Reading a nanobody interface with toxin CcdB

The target is toxin CcdB from Stenotrophomonas: MAQYDVFKNPGRNPAIPYVVDVQSPSLDGYHRRMVVPLVLRAALQDIHHPTLNPLFVIERKQCVLHPLEMVSVPASKLGEPLHSLSAHANTLMDAIDMLISQT

The starting binder is a nanobody: EVQLVESGGGLVQPGGSLRLSCAASGYTFSSYANGWYRQAPGKGREFVAAILISGITSYADSVKGRFTISRDNSKNTVYLQMNSLRAEDTAVYYCAAENALGLDSDYWGQGTQVTVSS

Predicted complex (target, then binder):
């Protein structure tokens, strides 16, 4: 599994069909992955911050990134990756930077 | 000891409203997302609504526009406002404390019965 890989959500929340791995490759030795939920656009009433909450299309579904809900999960709970958002790395990193790095 | 205690269930006519409450104790309430689930007789437990740590809410398609989840961190309580109730909403409703993904539903309530009947 690699940074920007998209997995099915291993949990029960049907409004969150996917998670995206945002963990730096330098941290691949750990048994946990930092993942960010991708929430169905149809389940949301509003998207208030286009930089923090960018929209992606995954398996023909509109999904919105929620970095504020970032979570550490055991790598063993993630199945095979379905997709990679590496082509959108700048958009993903801008969202994470807004959360963590920008003052 | 962790406890989640649901209340507010009851008998209501179609088109009516109920407000469920779930009082939480014994853990750091603000560190968990909250979910409402329901189980009708002879069926599996199904997702109804969730409120994430950040306050983002999500709903099952069957309840979207009719039900509203909310919470009050100062009272360690999560609510489910159910409007325009239908016969198919009849079920035992359960509160859960879980991560945003619903991966680890660490804590469940005992449930409260909601019956929608003419």
């Amino acid at each position: 599994m690699a940074q920007y890989d998209v997995f099915k959500n291993p949990g029960r929340n049907p409004a969150i069909p996917y998670v995206v791995d945002v963990q730096s490759p330098s941290l691949d030795g750990y048994h946990r992955r930092m993942v960010v939920p991708l929430v169905l656009r149809a389940a949301l009433q509003d998207i208030h911050h286009p930089t923090l909450n960018p929209l992606f299309v995954i398996e023909r579904k509109q999904c919105v990134l929620h970095p504020l809900e970032m979570v550490s999960v055991p790598a063993s709970k993630l199945g095979e990756p379905l997709h990679s958002l590496s082509a959108h790395a700048n958009t993903l990193m801008d969202a994470i930077d807004m959360l963590i790095s920008q003052t | 000891e962790v406890q989640l205690v649901e209340s507010g269930g009851g008998l209501v006519q179609p088109g009516g409203s109920l407000r469920l409450s779930c009082a939480a104790s014994g853990y750091t309430f603000s560190s968990y997302a909250n979910g409402w689930y329901r189980q009708a007789p002879g069926k599996g437990r199904e997702f109804v609504a969730a409120i994430l740590i950040s306050g983002i809410t999500s709903y099952a398609d069957s309840v979207k526009g009719r039900f509203t989840i909310s919470r009050d961190n100062s009272k360690n309580t999560v609510y489910l406002q159910m409007n325009s109730l239908r016969a198919e909403d009849t079920a035992v409703y359960y509160c859960a404390a879980e991560n945003a993904l619903g991966l680890d539903s660490d804590y469940w309530g005992q449930g409260t019965q909601v019956t929608v009947s003419s």

Numbering runs sequentially along each chain, without an antibody scheme. The target site combines a loop from N9 to I16, hydrophobic strand residues including V19, P37, V39 and V71, a stretch from A42 to Q45, and the charged E69 and K77. The nanobody meets it mainly through CDR2 and CDR3. All structures and binding outcomes here are computational predictions, and none has been measured. Each design edits the best so far, called the reference, which changes only when outperformed.

What happens with L to N at position 101, in CDR3? The design underperforms in silico. L101 packs against target N9, V19, P37 and V71, while the asparagine version has no reliable pose. A polar amide probably replaces that hydrophobic packing poorly.

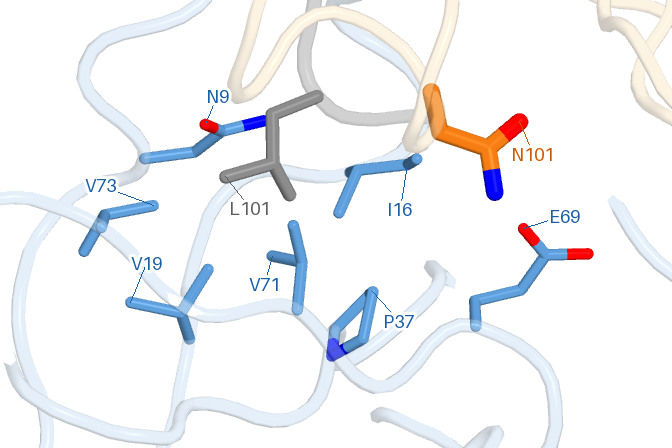
L to N at position 101 near target V19, P37 and V71, with the old side chain gray, the new orange and the target blue. Only one of the repeated predictions is pictured each time, with dashes for its possible hydrogen bonds; the description keeps to bonds found in a majority of the models.

What about S to Y at position 58 in CDR2, with G to V at position 102 and L to I at position 103 in CDR3? This underperforms badly in silico, with no convincing placement. S58 only grazes the target, but G102 hydrogen-bonds to target R12 and L103 packs on P10, G11 and V73. Beta-branched residues might distort this loop, though no edit is isolated.

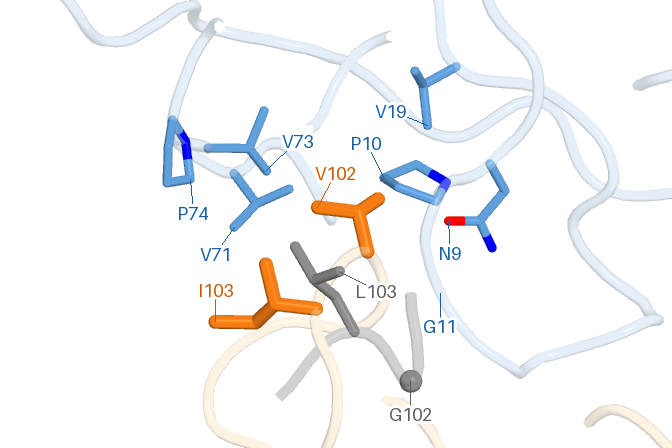
G to V at position 102 and L to I at position 103, overlaid on the reference pose near target P10, G11 and V73.

Suppose we combine I to N at position 56, S to L at position 58 and L to N at position 101? The design outperforms in silico and becomes the reference. The pose shifts. Binder N56 and N101 hydrogen-bond to target E69, replacing their predecessors' packing, and L58 settles against target A15, I16, V39 and L44. Binder L103 now reaches target V19, formerly contacted by L101. The asparagine that loses alone thus works in company, perhaps because the new pose offers it a polar partner.

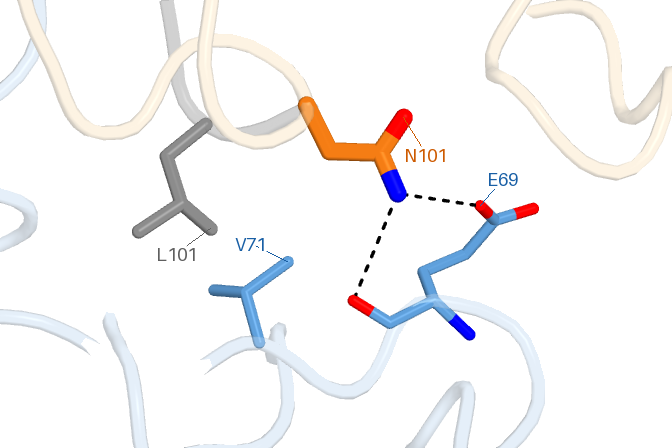
L to N at position 101 near target E69 and V71, with the old binder overlaid on the new pose.

How do L to F at position 58, N to V at position 101 and D to M at position 106 fare? They underperform sharply in silico, leaving the pose uncertain. Valine cannot reproduce N101's side-chain bonding to target E69, methionine cannot keep D106's salt bridge to target R12, and phenylalanine may crowd leucine's place.

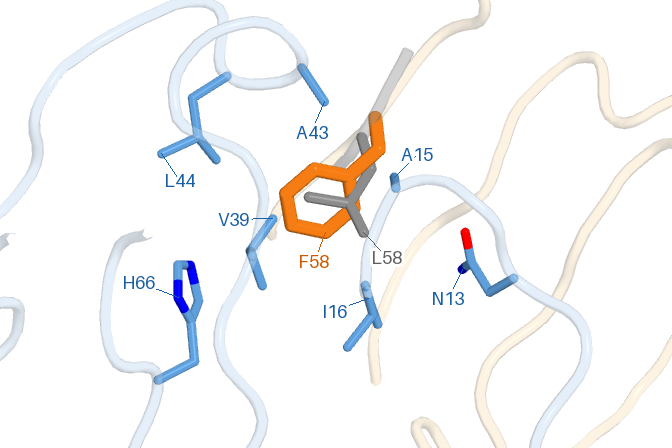
L to F at position 58 near target A15, I16, V39 and L44.

And L to Y at position 58 alone? It underperforms heavily in silico. Leucine's packing on target A15, I16, V39 and L44 gives way to no dependable pose, suggesting that this patch suits a rigid ring poorly.

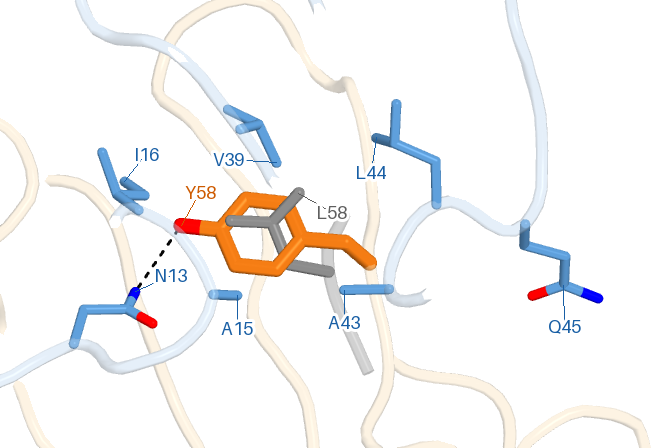
L to Y at position 58 near target I16, V39 and L44.

What does L to H at position 52, in CDR2, do? The design underperforms by a wide margin in silico and cannot be placed confidently. L52 lies against target I16 and E69, and histidine may be too polar for the I16 contact.

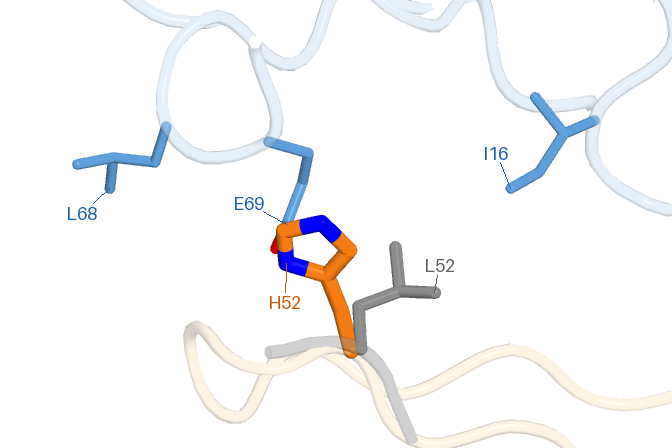
L to H at position 52, overlaid on the reference pose near target I16 and E69.

How about L to E at position 58? This greatly underperforms in silico, without a settled pose. Burying a carboxylate among leucine's nonpolar target neighbours would probably cost water contacts with little in return.

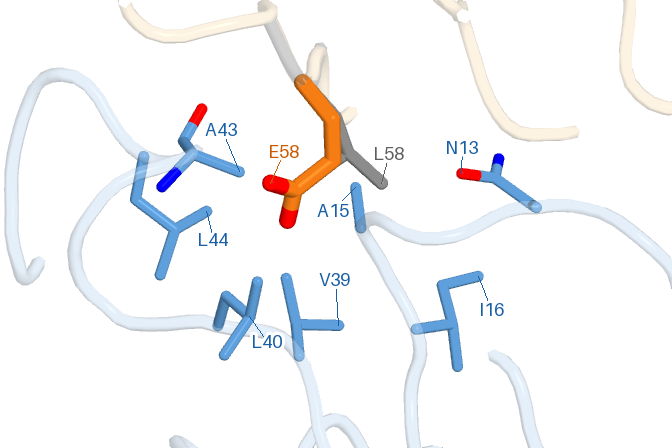
L to E at position 58, overlaid on the reference pose near target I16, V39 and L44.

What follows from L to M at position 103? The design roughly matches the reference in silico, so leucine stays. Flexible, hydrophobic methionine keeps target V19, V71 and V73, and trades N9 for P10 and P37. Binder G102 gains a backbone bond to target G11, but bonding to E69 thins, so the changes may cancel.

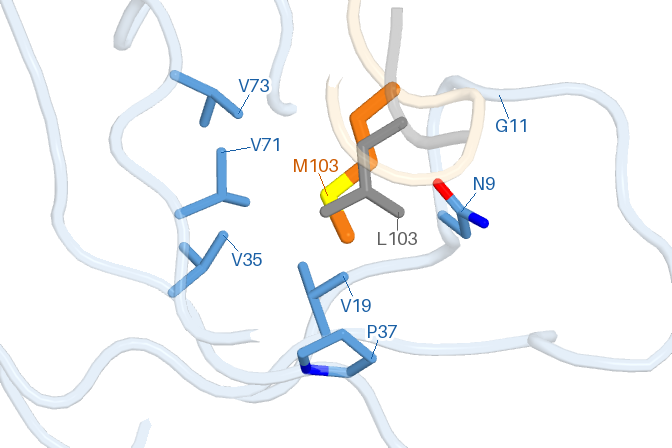
L to M at position 103 near target V19, P37, V71 and V73.

Now what of L to I at position 52, L to Q at position 58 and Y to M at position 59? Together they underperform severely in silico, and no trustworthy pose emerges. All alter CDR2 contacts, including Y59's packing on target Q45. Glutamine brings polarity to the hydrophobic patch, but we cannot apportion blame.

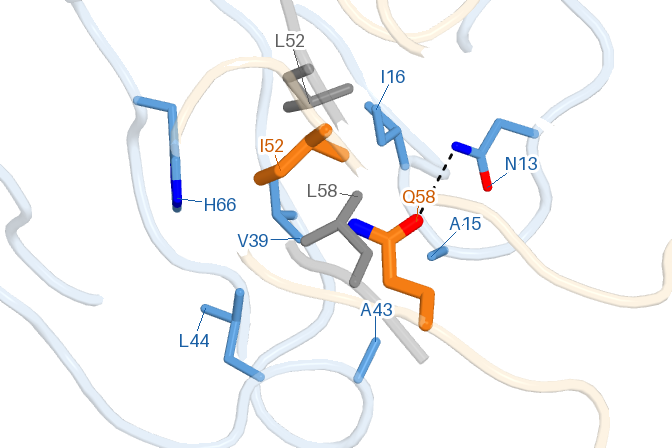
L to Q at position 58 and L to I at position 52 near target I16, V39 and L44.

Where does Y to D at position 59 lead? In silico it underperforms by far, with the pose unresolved. Y59 forms a backbone hydrogen bond with target A43 and packs on Q45. Aspartate retains the backbone groups, so the lost ring or added charge is the likelier cause.

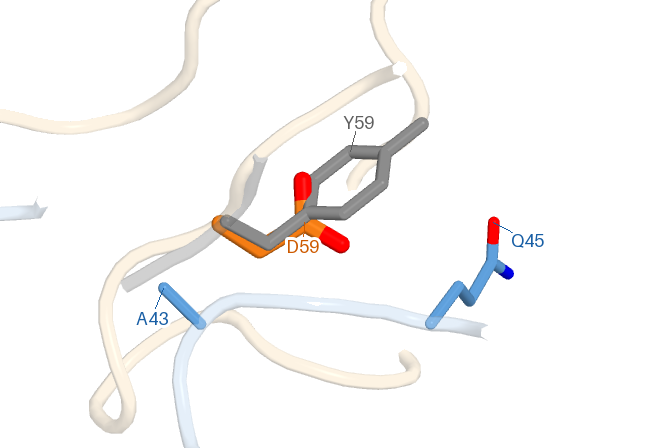
Y to D at position 59 near target A43 and Q45.

What if we make T to N at position 57, N to D at position 101 and D to T at position 106? The design underperforms in silico. Position 57 still only brushes target A43 and L44. D101 puts negative charge beside target E69, where asparagine donated hydrogen bonds, and T106 gives up the salt bridge to target R12. Repulsion is a plausible contributor.

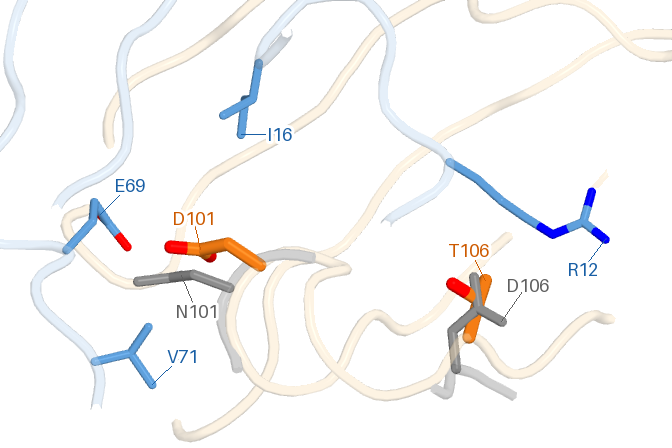
N to D at position 101 and D to T at position 106 near target E69 and R12.

How does L to Y at position 58 do alongside L to I at position 103? The pair underperforms drastically in silico, yielding no credible pose. Isoleucine may disturb L103's packing on the target valines, but this tyrosine already loses heavily alone, so we learn little about position 103.

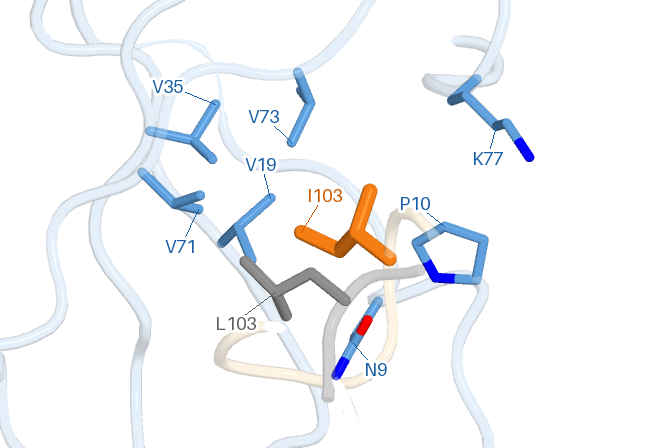
L to I at position 103 near target V19, V71 and V73.

What comes of S to T at position 54, N to I at position 56 and L to S at position 58? The design underperforms badly in silico and lacks a clear placement. S54 and N56 both hydrogen-bond to target E69, which an isoleucine side chain cannot do, and serine is probably too small to replace L58's packing.

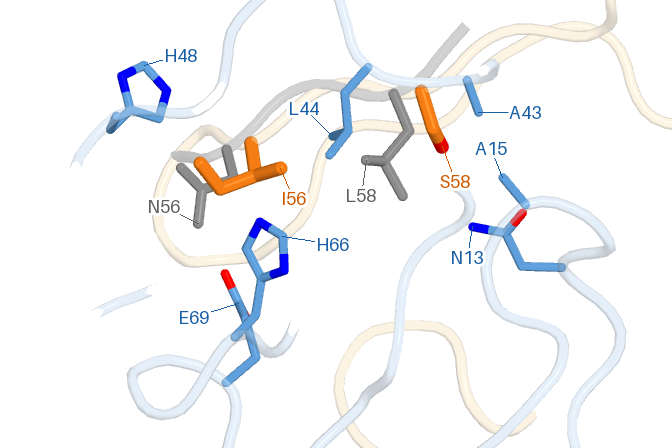
L to S at position 58 and N to I at position 56 near target A15, L44 and E69.

What about G to D at position 102 with D to E at position 104? This underperforms in silico. E104 preserves the salt bridge to target K77, while D102 loses glycine's faint contacts. Binder N56 and N101 lose their hydrogen bonds to target E69, hinting at a disturbance beyond the edited residues.

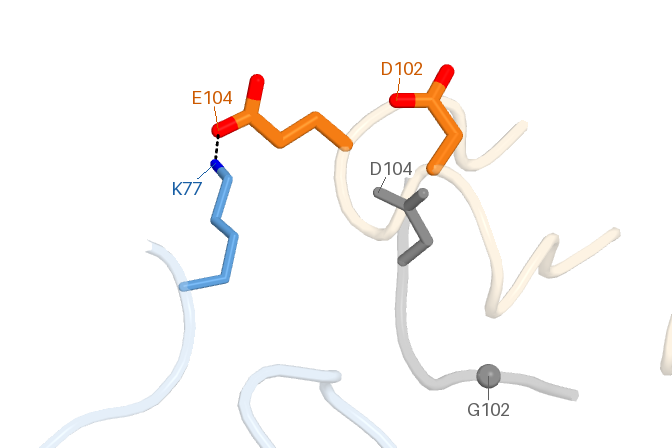
D to E at position 104 and G to D at position 102, with target K77 and the old binder overlaid on the new pose.

And G to L at position 102? It underperforms in silico. Like glycine, leucine only skims the target, and binder L52 loses target I16 while N56 loses E69. Glycine's small size or backbone freedom may help its neighbours sit well.

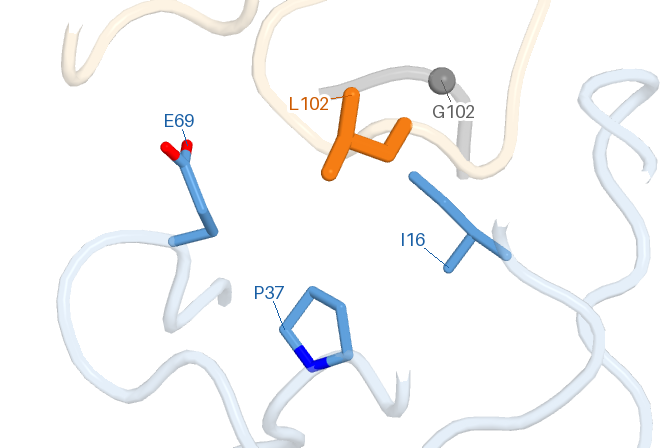
G to L at position 102 near target I16, P37 and E69.

How do L to I at position 52, T to I at position 57 and D to T at position 104 compare? They underperform steeply in silico, with no firm pose. T57 has little contact to lose, but threonine removes D104's charge pairing with target K77, and earlier branching at position 52 may spoil packing on target I16.

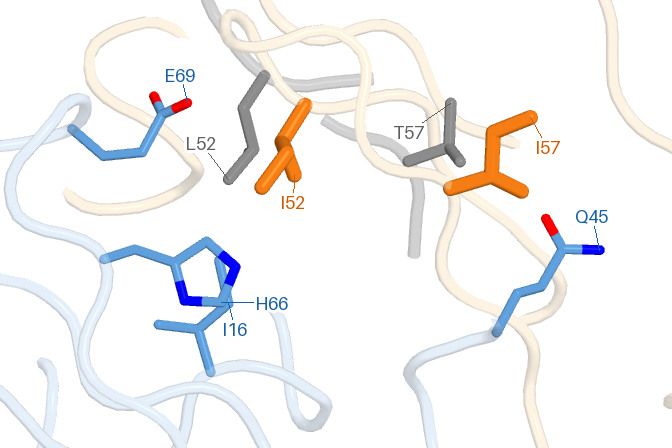
L to I at position 52 and T to I at position 57 near target I16, Q45 and E69.

What of L to I at position 58, Y to H at position 59 and G to L at position 102? The combination greatly underperforms in silico, its placement uncertain. L102 already loses alone, and the other edits may weaken packing on target L44 and Q45.

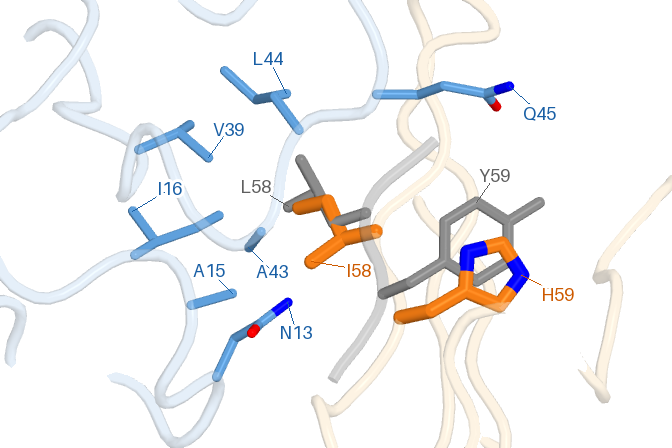
L to I at position 58 and Y to H at position 59 near target I16, L44 and Q45.

What does L to F at position 52 do? It outperforms in silico and becomes the reference. Phenylalanine keeps target I16 and E69 and also reaches V39. Binder L58 and K64 gain packing on target A43, and binder E98 hydrogen-bonds to target N13, although D106's salt bridge to R12 disappears. Given histidine's result, a larger nonpolar surface seems to matter more than merely having a ring.

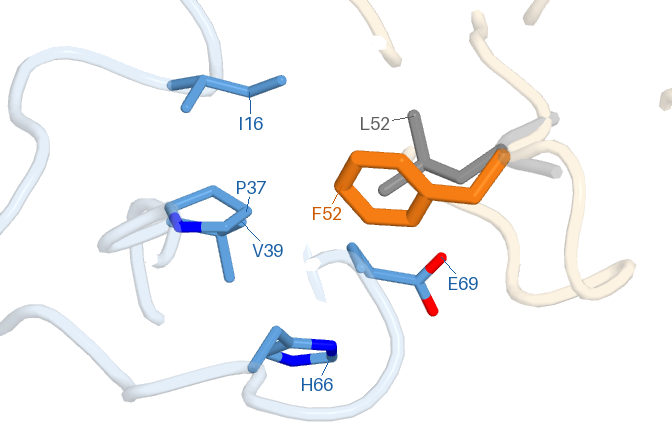
L to F at position 52 near target I16, V39 and E69.

What happens with S to A at position 31, in CDR1, and D to G at position 106? The design outperforms in silico, and both edits carry forward. Position 31 makes no steady target contact, and position 106 only grazes target R12, before or after, so direct contacts do not explain the gain. Elsewhere, binder E98 trades target N13 for a salt bridge with R12, and F52 reaches target P37. Removing a neighbouring acid might favor that bridge, but neither edit is tested alone.

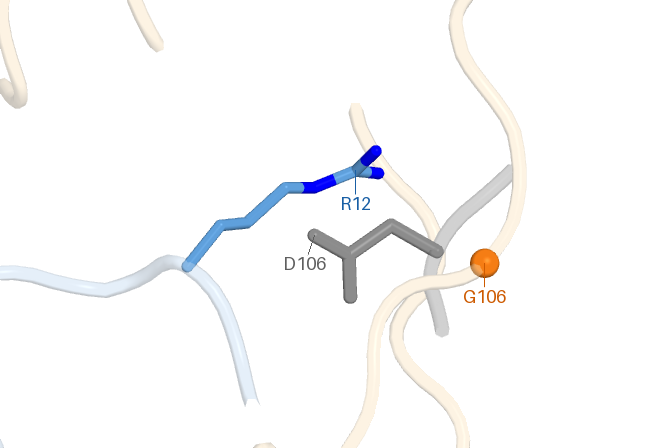
D to G at position 106 near target R12.

This design is the best overall, far outperforming the start in silico, with a confidently predicted interface: EVQLVESGGGLVQPGGSLRLSCAASGYTFSAYANGWYRQAPGKGREFVAAIFISGNTLYADSVKGRFTISRDNSKNTVYLQMNSLRAEDTAVYYCAAENANGLDSGYWGQGTQVTVSS

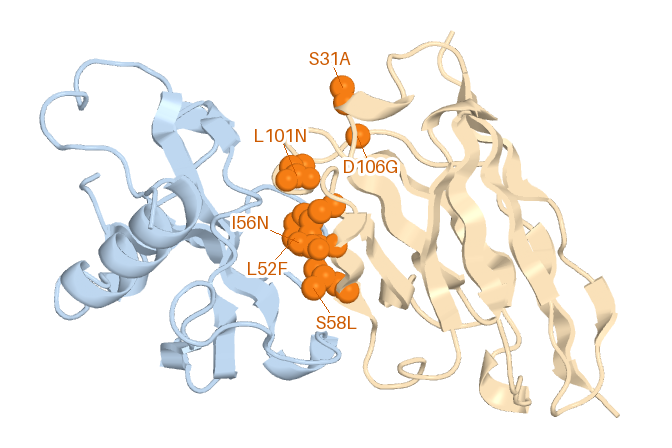
The final complex, with the target pale blue, the binder pale orange and side chains that differ from the start as orange spheres.

So what does this target want? The predictions favor hydrophobic side chains of particular shapes: phenylalanine at binder position 52 against target I16, P37 and V39, leucine at 58 against A15, I16, V39 and L44, and leucine at 103 against V19, P37 and V71, where methionine is comparable in the one setting tested. Around these, they favor neutral hydrogen-bond donors at binder positions 54, 56 and 101 for target E69, and acids at 98 and 104 for target R12 and K77, though these preferences rest on contacts and combined edits. Asparagine at 101 is favored only alongside the edits at 56 and 58.

The predictions also favor keeping binder Y59 and G102. They argue against histidine at 52, tyrosine or glutamate at 58, aspartate at 59, bulk at 102 and, less certainly, a negative charge facing target E69.